How does an antibody grip a surface crowded with lysines and arginines, with acidic residues and small hydrophobic patches among them? Every charge it covers loses water and needs compensation. That is the problem posed by our target, a PemK/MazF family toxin from a type II toxin-antitoxin system of Eubacteriales.

The target sequence: MGEKGPGQVMLSEHPYLSLSIRKLTNTIKRNGTNYKPGDIVIAKISFSEANSGNAKVRPVLVISTESHNKNRNDLVVLKISSKSISDARWEIVIRDAKQTGLKIPSKIVCDGVKTVCKEDVRFIGRLDRLTLKKVKKNLENLLFGD

Our starting antibody Fv: VH: QVQLKQSDAELVKPGASVKISCKASGYTSKKQGGHWVKQKPEQGLDWIGYINFKNGKTKYNEKFKDKVTLTADKSSSTASMHLNSLTSEDSAVYFCKRDHNIKEYWGQGTTLTVSS VL: DILMTQSHKFMSTSVGDRVSITCKASQDIDGDLAWYQQKPGRSPKVLIYSQNYNDTGVPDRFTGSGSGTDFTLTISNVQSEDLTDYFCQQYEKLPLTFGVGTKLELK

Co-folded model of the target and the binder:
């Protein structure tokens, strides 16, 4: 073979090892620099009561734009929760979790807006396009609707 | 590489006070705070409290509120825990834990023995 | 306070086996659970946070699962260095609370 064989053949022979290599490569790219809306990250966020410096590690959804994220140290995010729906107006169930990196049934809490530092996050996946579109519409209603 | 060095083991008498320190090296960002944890072999781990290095604010586990005072010195990158009115129930290993991004780092532990 | 219960203080296993360590919270903690490893005379080391996300550098043979109140740490292909103490910790609410631990021993 004068040219390198396709990477697909190698991946099909050793799916676990090849999959792990791809996941690592994607993680390194995302951990580096530029988050975009729809990214799901593990982040340190503050406890809501009393002491803003005490943080906990949990999944969150990035909603701030690429241009914001490139130029600022913070990300604007929404809480992701595994609890049952408590208010369907502002909470969206994630029905297609295949690429999200979430391993349990989860909802997006659209009125659970927080900021996190880019240094305090780890990329784990992306929200599907249809659910992200629902989130964007929900945020428009929350912030500017009546 | 972040490393946390705690002060040496202490042997003290009941009623005394002690200060346990935790100094960080290699730490370049202070976005998060420091936690303190008590460990007794048969009783597991107790969270003592938290101090935010940015603003000095503290949160205490209620069971340690009257026993412990947490302080932090940003210039030396040192957190300190002062324990007062020591009794044999305060004999334990004490750990500091500090965060750097989502990674966490633990000190080596400080053994406190309260004996008459 | 949220009580964290590990029902087995000791578990016996062999190198190469698969073992599961359980942890139960007294209320729903929204997945705000970490698993720690502690070797004798050493400080704790976090393995897993948010119940199923491995800390950087933690081998894939360690997996976390569960939701609500019931959580499991599974170690596949147990290695000799894994025969030590494991405990869960919730961070949903202050005060932070820990399970008393499970010691994994050679059968």
């Amino acid at each position: 073979m004068g040219e390198k064989g396709p990477g697909q053949v190698m991946l099909s022979e050793h799916p676990y090892l090849s999959l792990s290599i791809r996941k690592l490569t994607n993680t390194i790219k995302r951990n580096g620099t530029n988050y975009k809306p729809g990214d799901i990250v593990i982040a340190k966020i503050s406890f809501s009561e009393a002491n803003s410096g005490n943080a906990k590690v949990r999944p969150v959804l990035v909603i701030s734009t690429e241009s914001h994220n490139k130029n600022r140290n913070d990300l604007v995010v929404l809480k992701i929760s595994s609890k049952s729906i408590s208010d369907a107006r502002w909470e969206i169930v994630i029905r297609d979790a295949k690429q999200t990196g979430l391993k349990i049934p989860s909802k997006i809490v659209c009125d659970g807006v927080k900021t996190v530092c880019k240094e305090d996050v780890r990329f784990i996946g992306r929200l599907d396009r249809l659910t992200l579109k629902k989130v964007k519409k929900n945020l428009e209603n929350l912030l500017f609707g009546d | 590489q972040v490393q946390l060095k705690q002060s040496d083991a202490e042997l003290v008498k009941p009623g005394a006070s002690v200060k346990i320190s935790c100094k960080a090296s290699g730490y370049t960002s202070k976005k998060q705070g420091g936690h303190w944890v008590k460990q007794k072999p048969e009783q597991g781990l107790d969270w003592i409290g938290y101090i935010n290095f940015k603003n000095g604010k503290t949160k205490y586990n209620e069971k340690f509120k009257d026993k412990v005072t947490l302080t932090a010195d940003k210039s030396s990158s040192t957190a300190s825990m002062h324990l007062n009115s020591l009794t044999s129930e305060d004999s334990a290993v004490y750990f500091c834990k500090r965060d750097h991004n989502i990674k966490e780092y633990w000190g080596q532990g400080t053994t406190l023995t309260v004996s008459s | 306070d949220i009580l964290m219960t590990q029902s087995h203080k000791f578990m016996s296993t062999s190198v190469g086996d698969r073992v599961s360590i359980t942890c139960k919270a007294s209320q729903d903690i929204d997945g705000d659970l970490a698993w720690y490893q502690q070797k004798p005379g050493r400080s704790p080391k976090v393995l897993i946070y948010s119940q199923n996300y491995n800390d950087t550098g933690v081998p894939d043979r360690f997996t976390g699962s569960g939701s609500g109140t019931d959580f499991t740490l599974t170690i596949s292909n147990v290695q000799s260095e894994d025969l030590t103490d494991y405990f869960c910790q919730q961070y949903e609410k202050l005060p932070l609370t820990f399970g008393v631990g499970t010691k994994l021993e050679l059968k």

Everything I say about structures and binding is computed, not measured. Numbering runs sequentially along each chain. Antibody residues carry HC or LC, for heavy or light chain, and unprefixed residues are the target's. Each mutant is built on the best design so far, the baseline.

We begin with HC K57S + HC D99S + LC S50N + LC Y91F, whose predicted binding falls far below the baseline's. HC D99, in CDR-H3, forms a salt bridge with K44, where serine offers only a hydrogen bond. LC F91 still packs against K56 and V57, but lacks the hydroxyl that reaches the V57 backbone. Either loss could matter, and the pose shifts too.

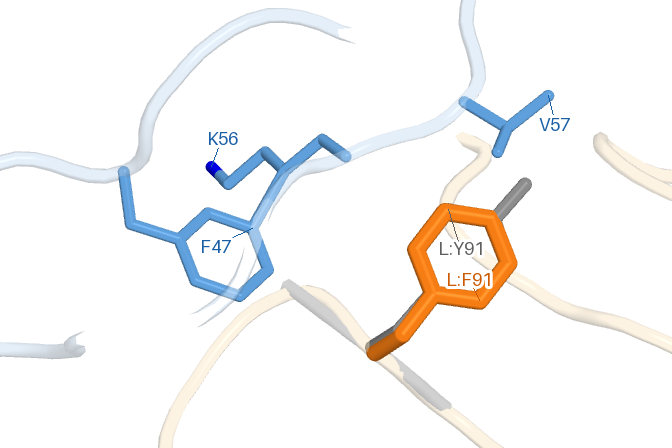
LC Y91F beside F47, K56 and V57, with the old side chain gray, the new one orange and target residues blue. In every panel, a dashed line is a polar contact in that particular model; the text follows the consensus of the predictions, so the two can differ.

Now HC Y50F + HC K57A + LC E92T + LC L94F versus the baseline: the mutant is predicted to bind far more weakly. Threonine at LC 92, in CDR-L3, hydrogen-bonds to K56 but gives up glutamate's salt bridges to K56 and K83. New packing of LC F94 on G53 and N54 apparently cannot compensate.

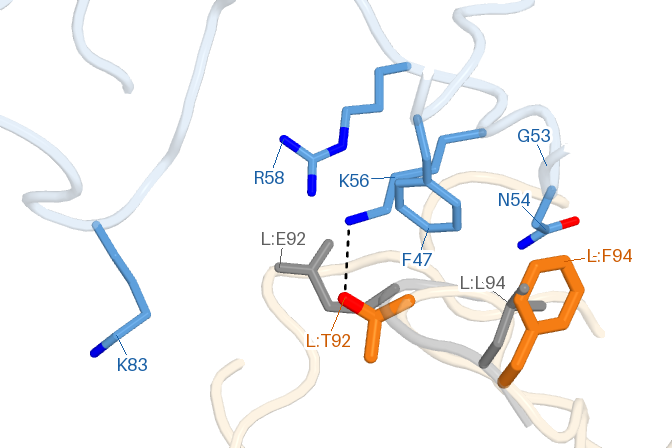
LC E92T and LC L94F with G53, N54, K56 and K83.

If we test LC D32Q + LC Y53L, it should come out far behind the baseline. No reliable pose emerges, so we know only what is removed: salt bridges from LC D32 to K56 and R58, and a tyrosine that rests on I42 and I124 while hydrogen-bonding to the G101 backbone.

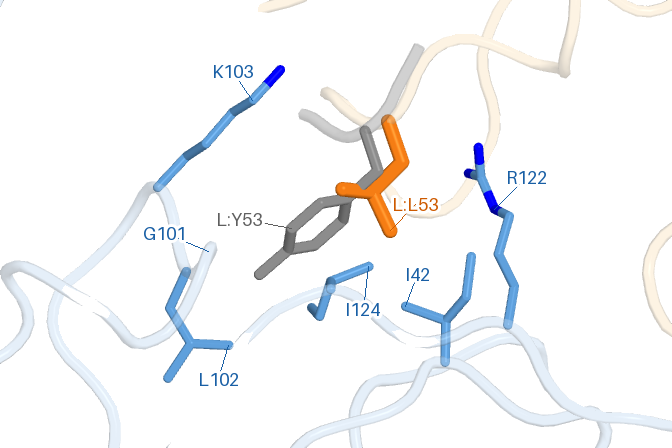
LC Y53L near I42, G101 and I124.

Taken together, HC K57N + LC Q51A + LC N54R + LC E92D appear roughly neutral for predicted binding. Aspartate keeps both salt bridges at LC 92, and LC 54 bonds to R122 through its backbone, which arginine preserves. The other positions hardly engage the target. The baseline stays.

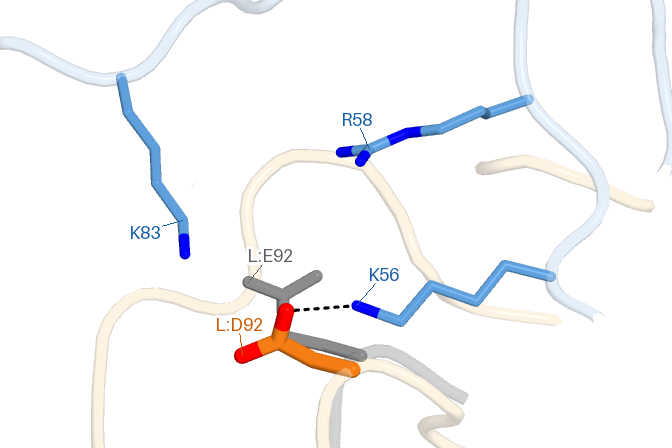
LC E92D with K56, R58 and K83.

In the modelled complex, HC K59R + LC D30P binds much less favorably than the baseline. Its pose is uncertain. HC K59 only grazes the target, whereas LC D30, in CDR-L1, pairs with R58 and hydrogen-bonds to S81 and S82. Proline can do neither, making it my likelier suspect.

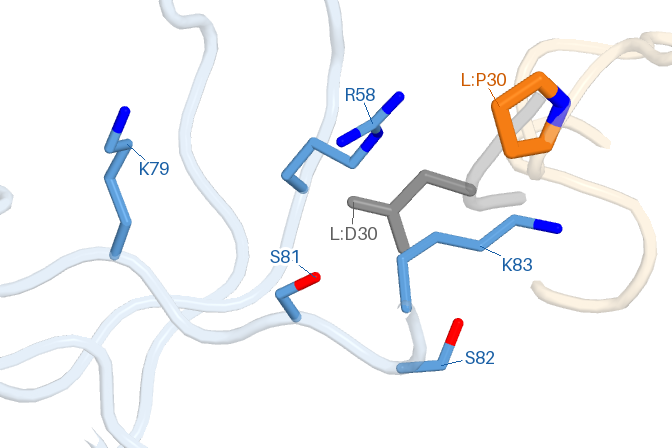
LC D30P beside R58, S81, S82 and K83.

Against the baseline, HC N101Q + LC E92D ranks higher for predicted binding. LC D92 retains the lysine pairings, HC Q101 trades packing on E119 for glancing contacts, and LC D30 gains a backbone hydrogen bond to R58. These modest changes don't clearly explain the gain. Both substitutions enter the baseline.

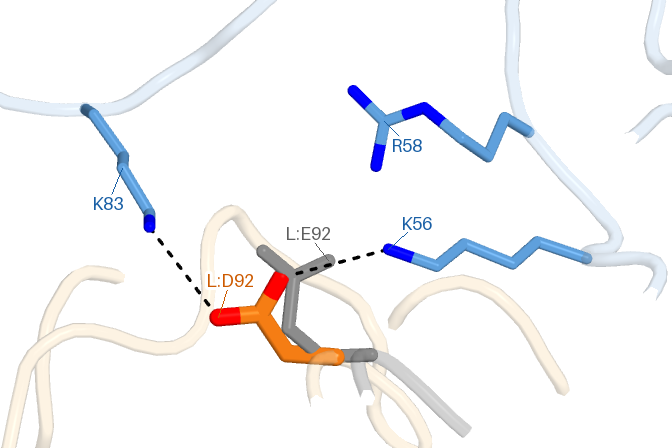
LC E92D among K56, R58 and K83.

With HC I102V + LC Y49A + LC S50D + LC D92S, predicted binding badly underperforms the baseline. There is no trustworthy pose to inspect. Serine removes the charge facing K56 and K83, and alanine removes the framework ring lying on V57, but we cannot apportion blame.

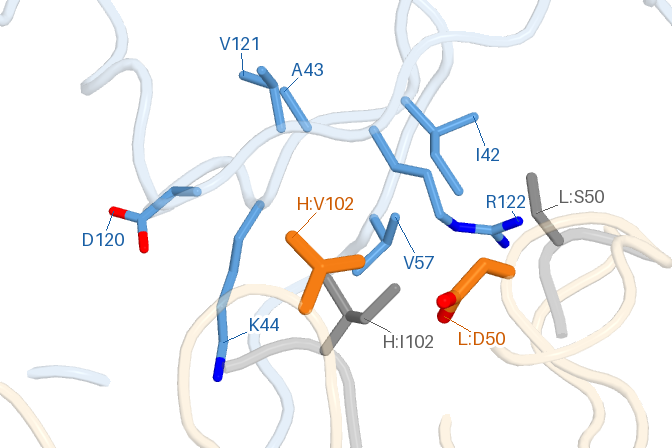
HC I102V and LC S50D around I42, K44, V57 and R122.

So, HC K31W + LC N52F versus the baseline: they are expected to bind about equally. LC F52, in CDR-L2, extends packing from K103 to I104, while HC 31 has no lasting contact before or after. The pose moves and LC D30 loses its backbone bond to R58, perhaps cancelling any benefit. Neither substitution is kept.

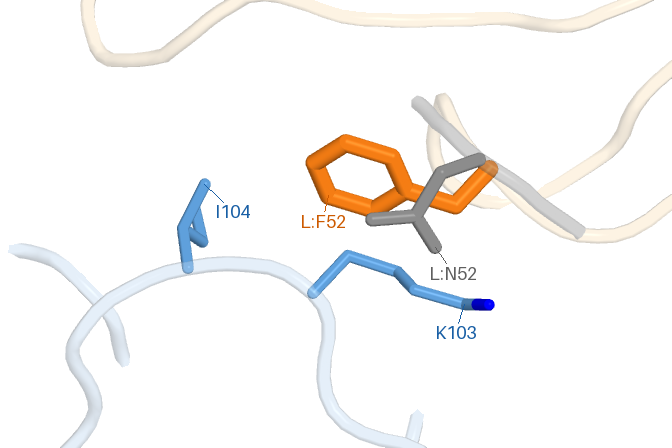
LC N52F next to K103 and I104.

HC K31W + HC G33N + HC I102L + HC K103T should come out ahead of the baseline. Here the CDR-H1 tryptophan packs against K44, I45, S46, A55 and D120, and hydrogen-bonds to D120. At HC 102, isoleucine's light touch becomes leucine's packing across I42, A43, K44, D120, V121 and R122. HC N33 meets G53, the HC T103 backbone bonds to K44, and HC K30 pairs with D120. The tryptophan's fit evidently depends on its surroundings, and the whole set is carried forward.

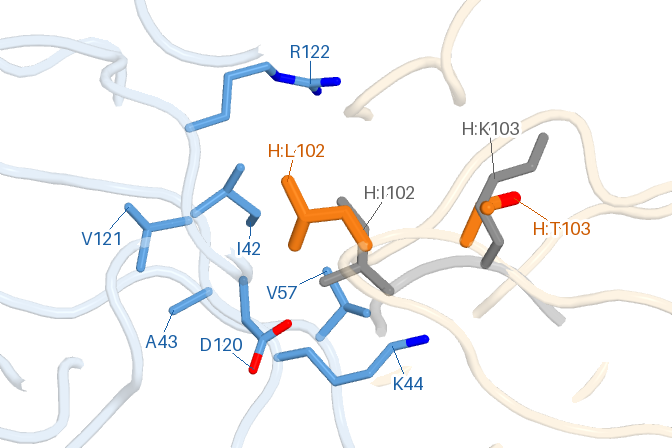
HC I102L and HC K103T with I42, A43, K44, D120, V121 and R122.

As a group, HC Y50F + HC D99K + LC Y53Q + LC N54L appear to strongly disfavor binding in the model. Lysine at HC 99 replaces the salt bridge to K44 with a like charge, plausibly the main cost. HC F50 loses a hydrogen bond to the G53 backbone, and HC W31 loses some packing. LC Q53, though, preserves tyrosine's contacts and adds a bond to R122.

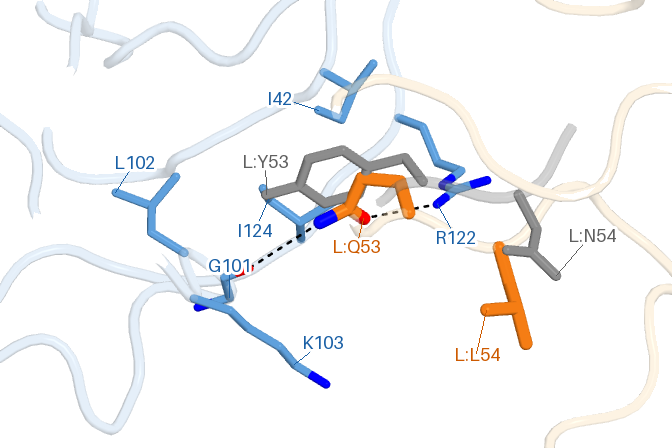
LC Y53Q and LC N54L near I42, G101, R122 and I124.

In the computed complex, HC W31S + HC Q101R + HC L102I + LC L96F binds far less favorably than the baseline. Serine keeps none of tryptophan's contacts, and isoleucine covers less than leucine. HC R101 gains a salt bridge to E119, but HC K30 loses its own to D120. Lost packing probably dominates.

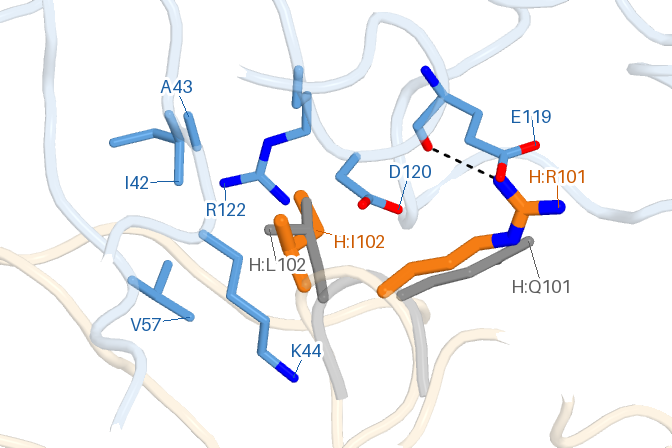
HC L102I and HC Q101R with A43, E119, D120 and R122.

Compared with the baseline, HC L102F + LC Y91D ranks lower for predicted binding. Phenylalanine keeps most of leucine's contacts, exchanging K44 for V57. LC D91 scarcely reaches K56 and loses tyrosine's bond to the V57 backbone. An acid near a lysine, it seems, helps only with suitable geometry.

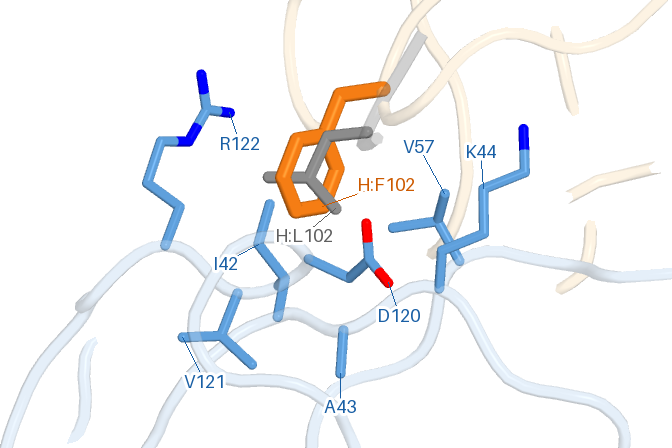
HC L102F among I42, A43, K44, V57, V121 and R122.

For HC H35L + LC D32V, predicted binding trails the baseline by a wide margin. Valine touches K56 but cannot replace the salt bridges to K56 and R58. HC 35 has no persistent target contact either way, which points toward the lost acid, although weakened HC W31 packing leaves room for an indirect effect.

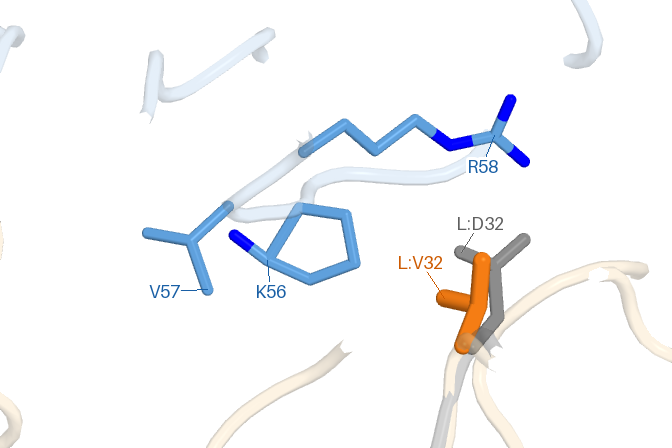
LC D32V beside K56, V57 and R58.

Next, HC K30L + HC W31N + HC N33Q + HC L102I versus the baseline: the mutant is predicted to bind more weakly. HC 30 and HC 31 both disengage, giving up a salt bridge to D120 and tryptophan's broad packing. New CDR-H3 hydrogen bonds to E119 and D120 apparently fail to make up the difference.

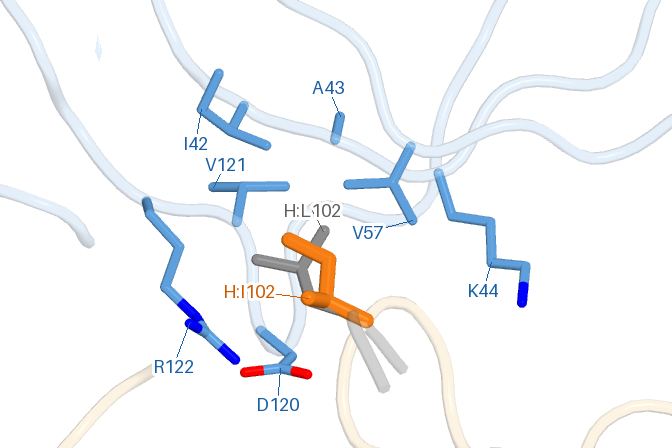
HC L102I with I42, A43, V57, D120 and R122.

If tested, HC L102E + LC S50L should finish far behind the baseline. Glutamate pairs with R122 but abandons leucine's other packing, and HC D99 loses its salt bridge to K44. LC L50 packs against I42, V57, R58 and P59, which serine only brushes. I suspect a carboxylate fits poorly in this partly hydrophobic patch beside D120, though crowding by LC L50 could contribute.

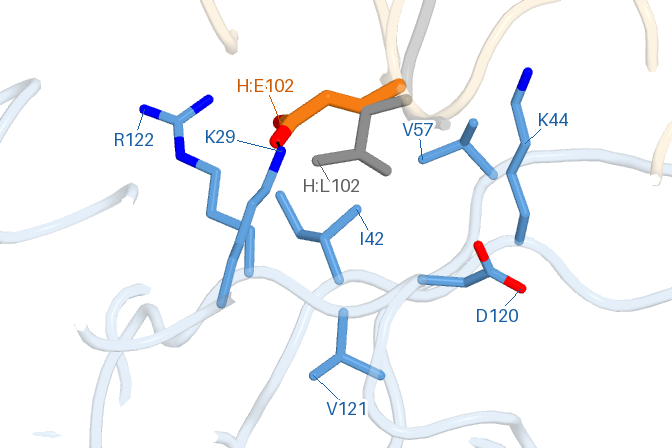
HC L102E near I42, K44, D120 and R122.

Taken as a pair, HC F53L + LC N52F appear to favor binding in the prediction. LC F52 again adds I104 to its K103 contact, and HC L102 gains V57, although HC Y50 loses its bond to G53. HC 53 makes no stable target contact. Since LC N52F also appeared in a neutral mutant, it cannot take sole credit. We keep both.

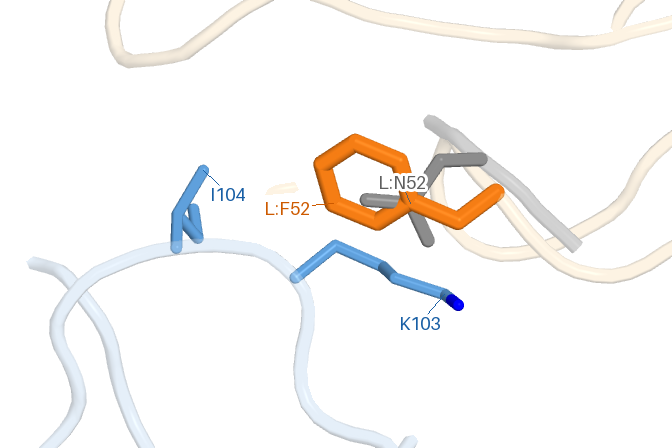
LC N52F alongside K103 and I104.

That mutant is the best overall, predicted to bind far better than the start, with a confidently modelled interface. It carries HC K31W + HC G33N + HC F53L + HC N101Q + HC I102L + HC K103T + LC N52F + LC E92D.

Its sequence: VH: QVQLKQSDAELVKPGASVKISCKASGYTSKWQNGHWVKQKPEQGLDWIGYINLKNGKTKYNEKFKDKVTLTADKSSSTASMHLNSLTSEDSAVYFCKRDHQLTEYWGQGTTLTVSS VL: DILMTQSHKFMSTSVGDRVSITCKASQDIDGDLAWYQQKPGRSPKVLIYSQFYNDTGVPDRFTGSGSGTDFTLTISNVQSEDLTDYFCQQYDKLPLTFGVGTKLELK

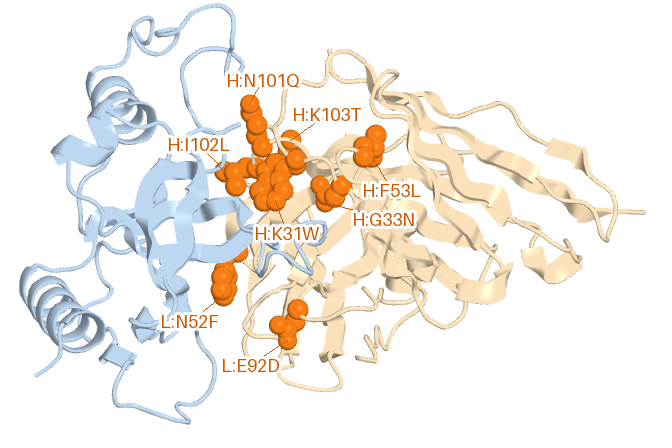
The whole final complex, with the target pale blue, the antibody pale orange and side chains differing from the start as orange spheres.

So what does this target want? Substitutions always came in groups, so these preferences are inferences. The predictions favor carboxylates facing its basic residues: LC D30 at R58, LC D32 at K56 and R58, LC D92 (or glutamate) at K56 and K83, and HC D99 at K44. They favor shape-matched packing from HC W31 along K44 to S46 and HC L102 between I42 and R122, with LC F52 on K103 and I104. The best design also keeps LC Y49 on V57, and LC Y53 and LC Y91, which combine packing with hydrogen bonds to the target backbone.

The predictions argue against neutralizing or reversing those acids, shrinking HC W31, or removing the LC Y91 hydroxyl. They also discourage adding acids at HC 102 or LC 91 merely because a positive charge lies nearby.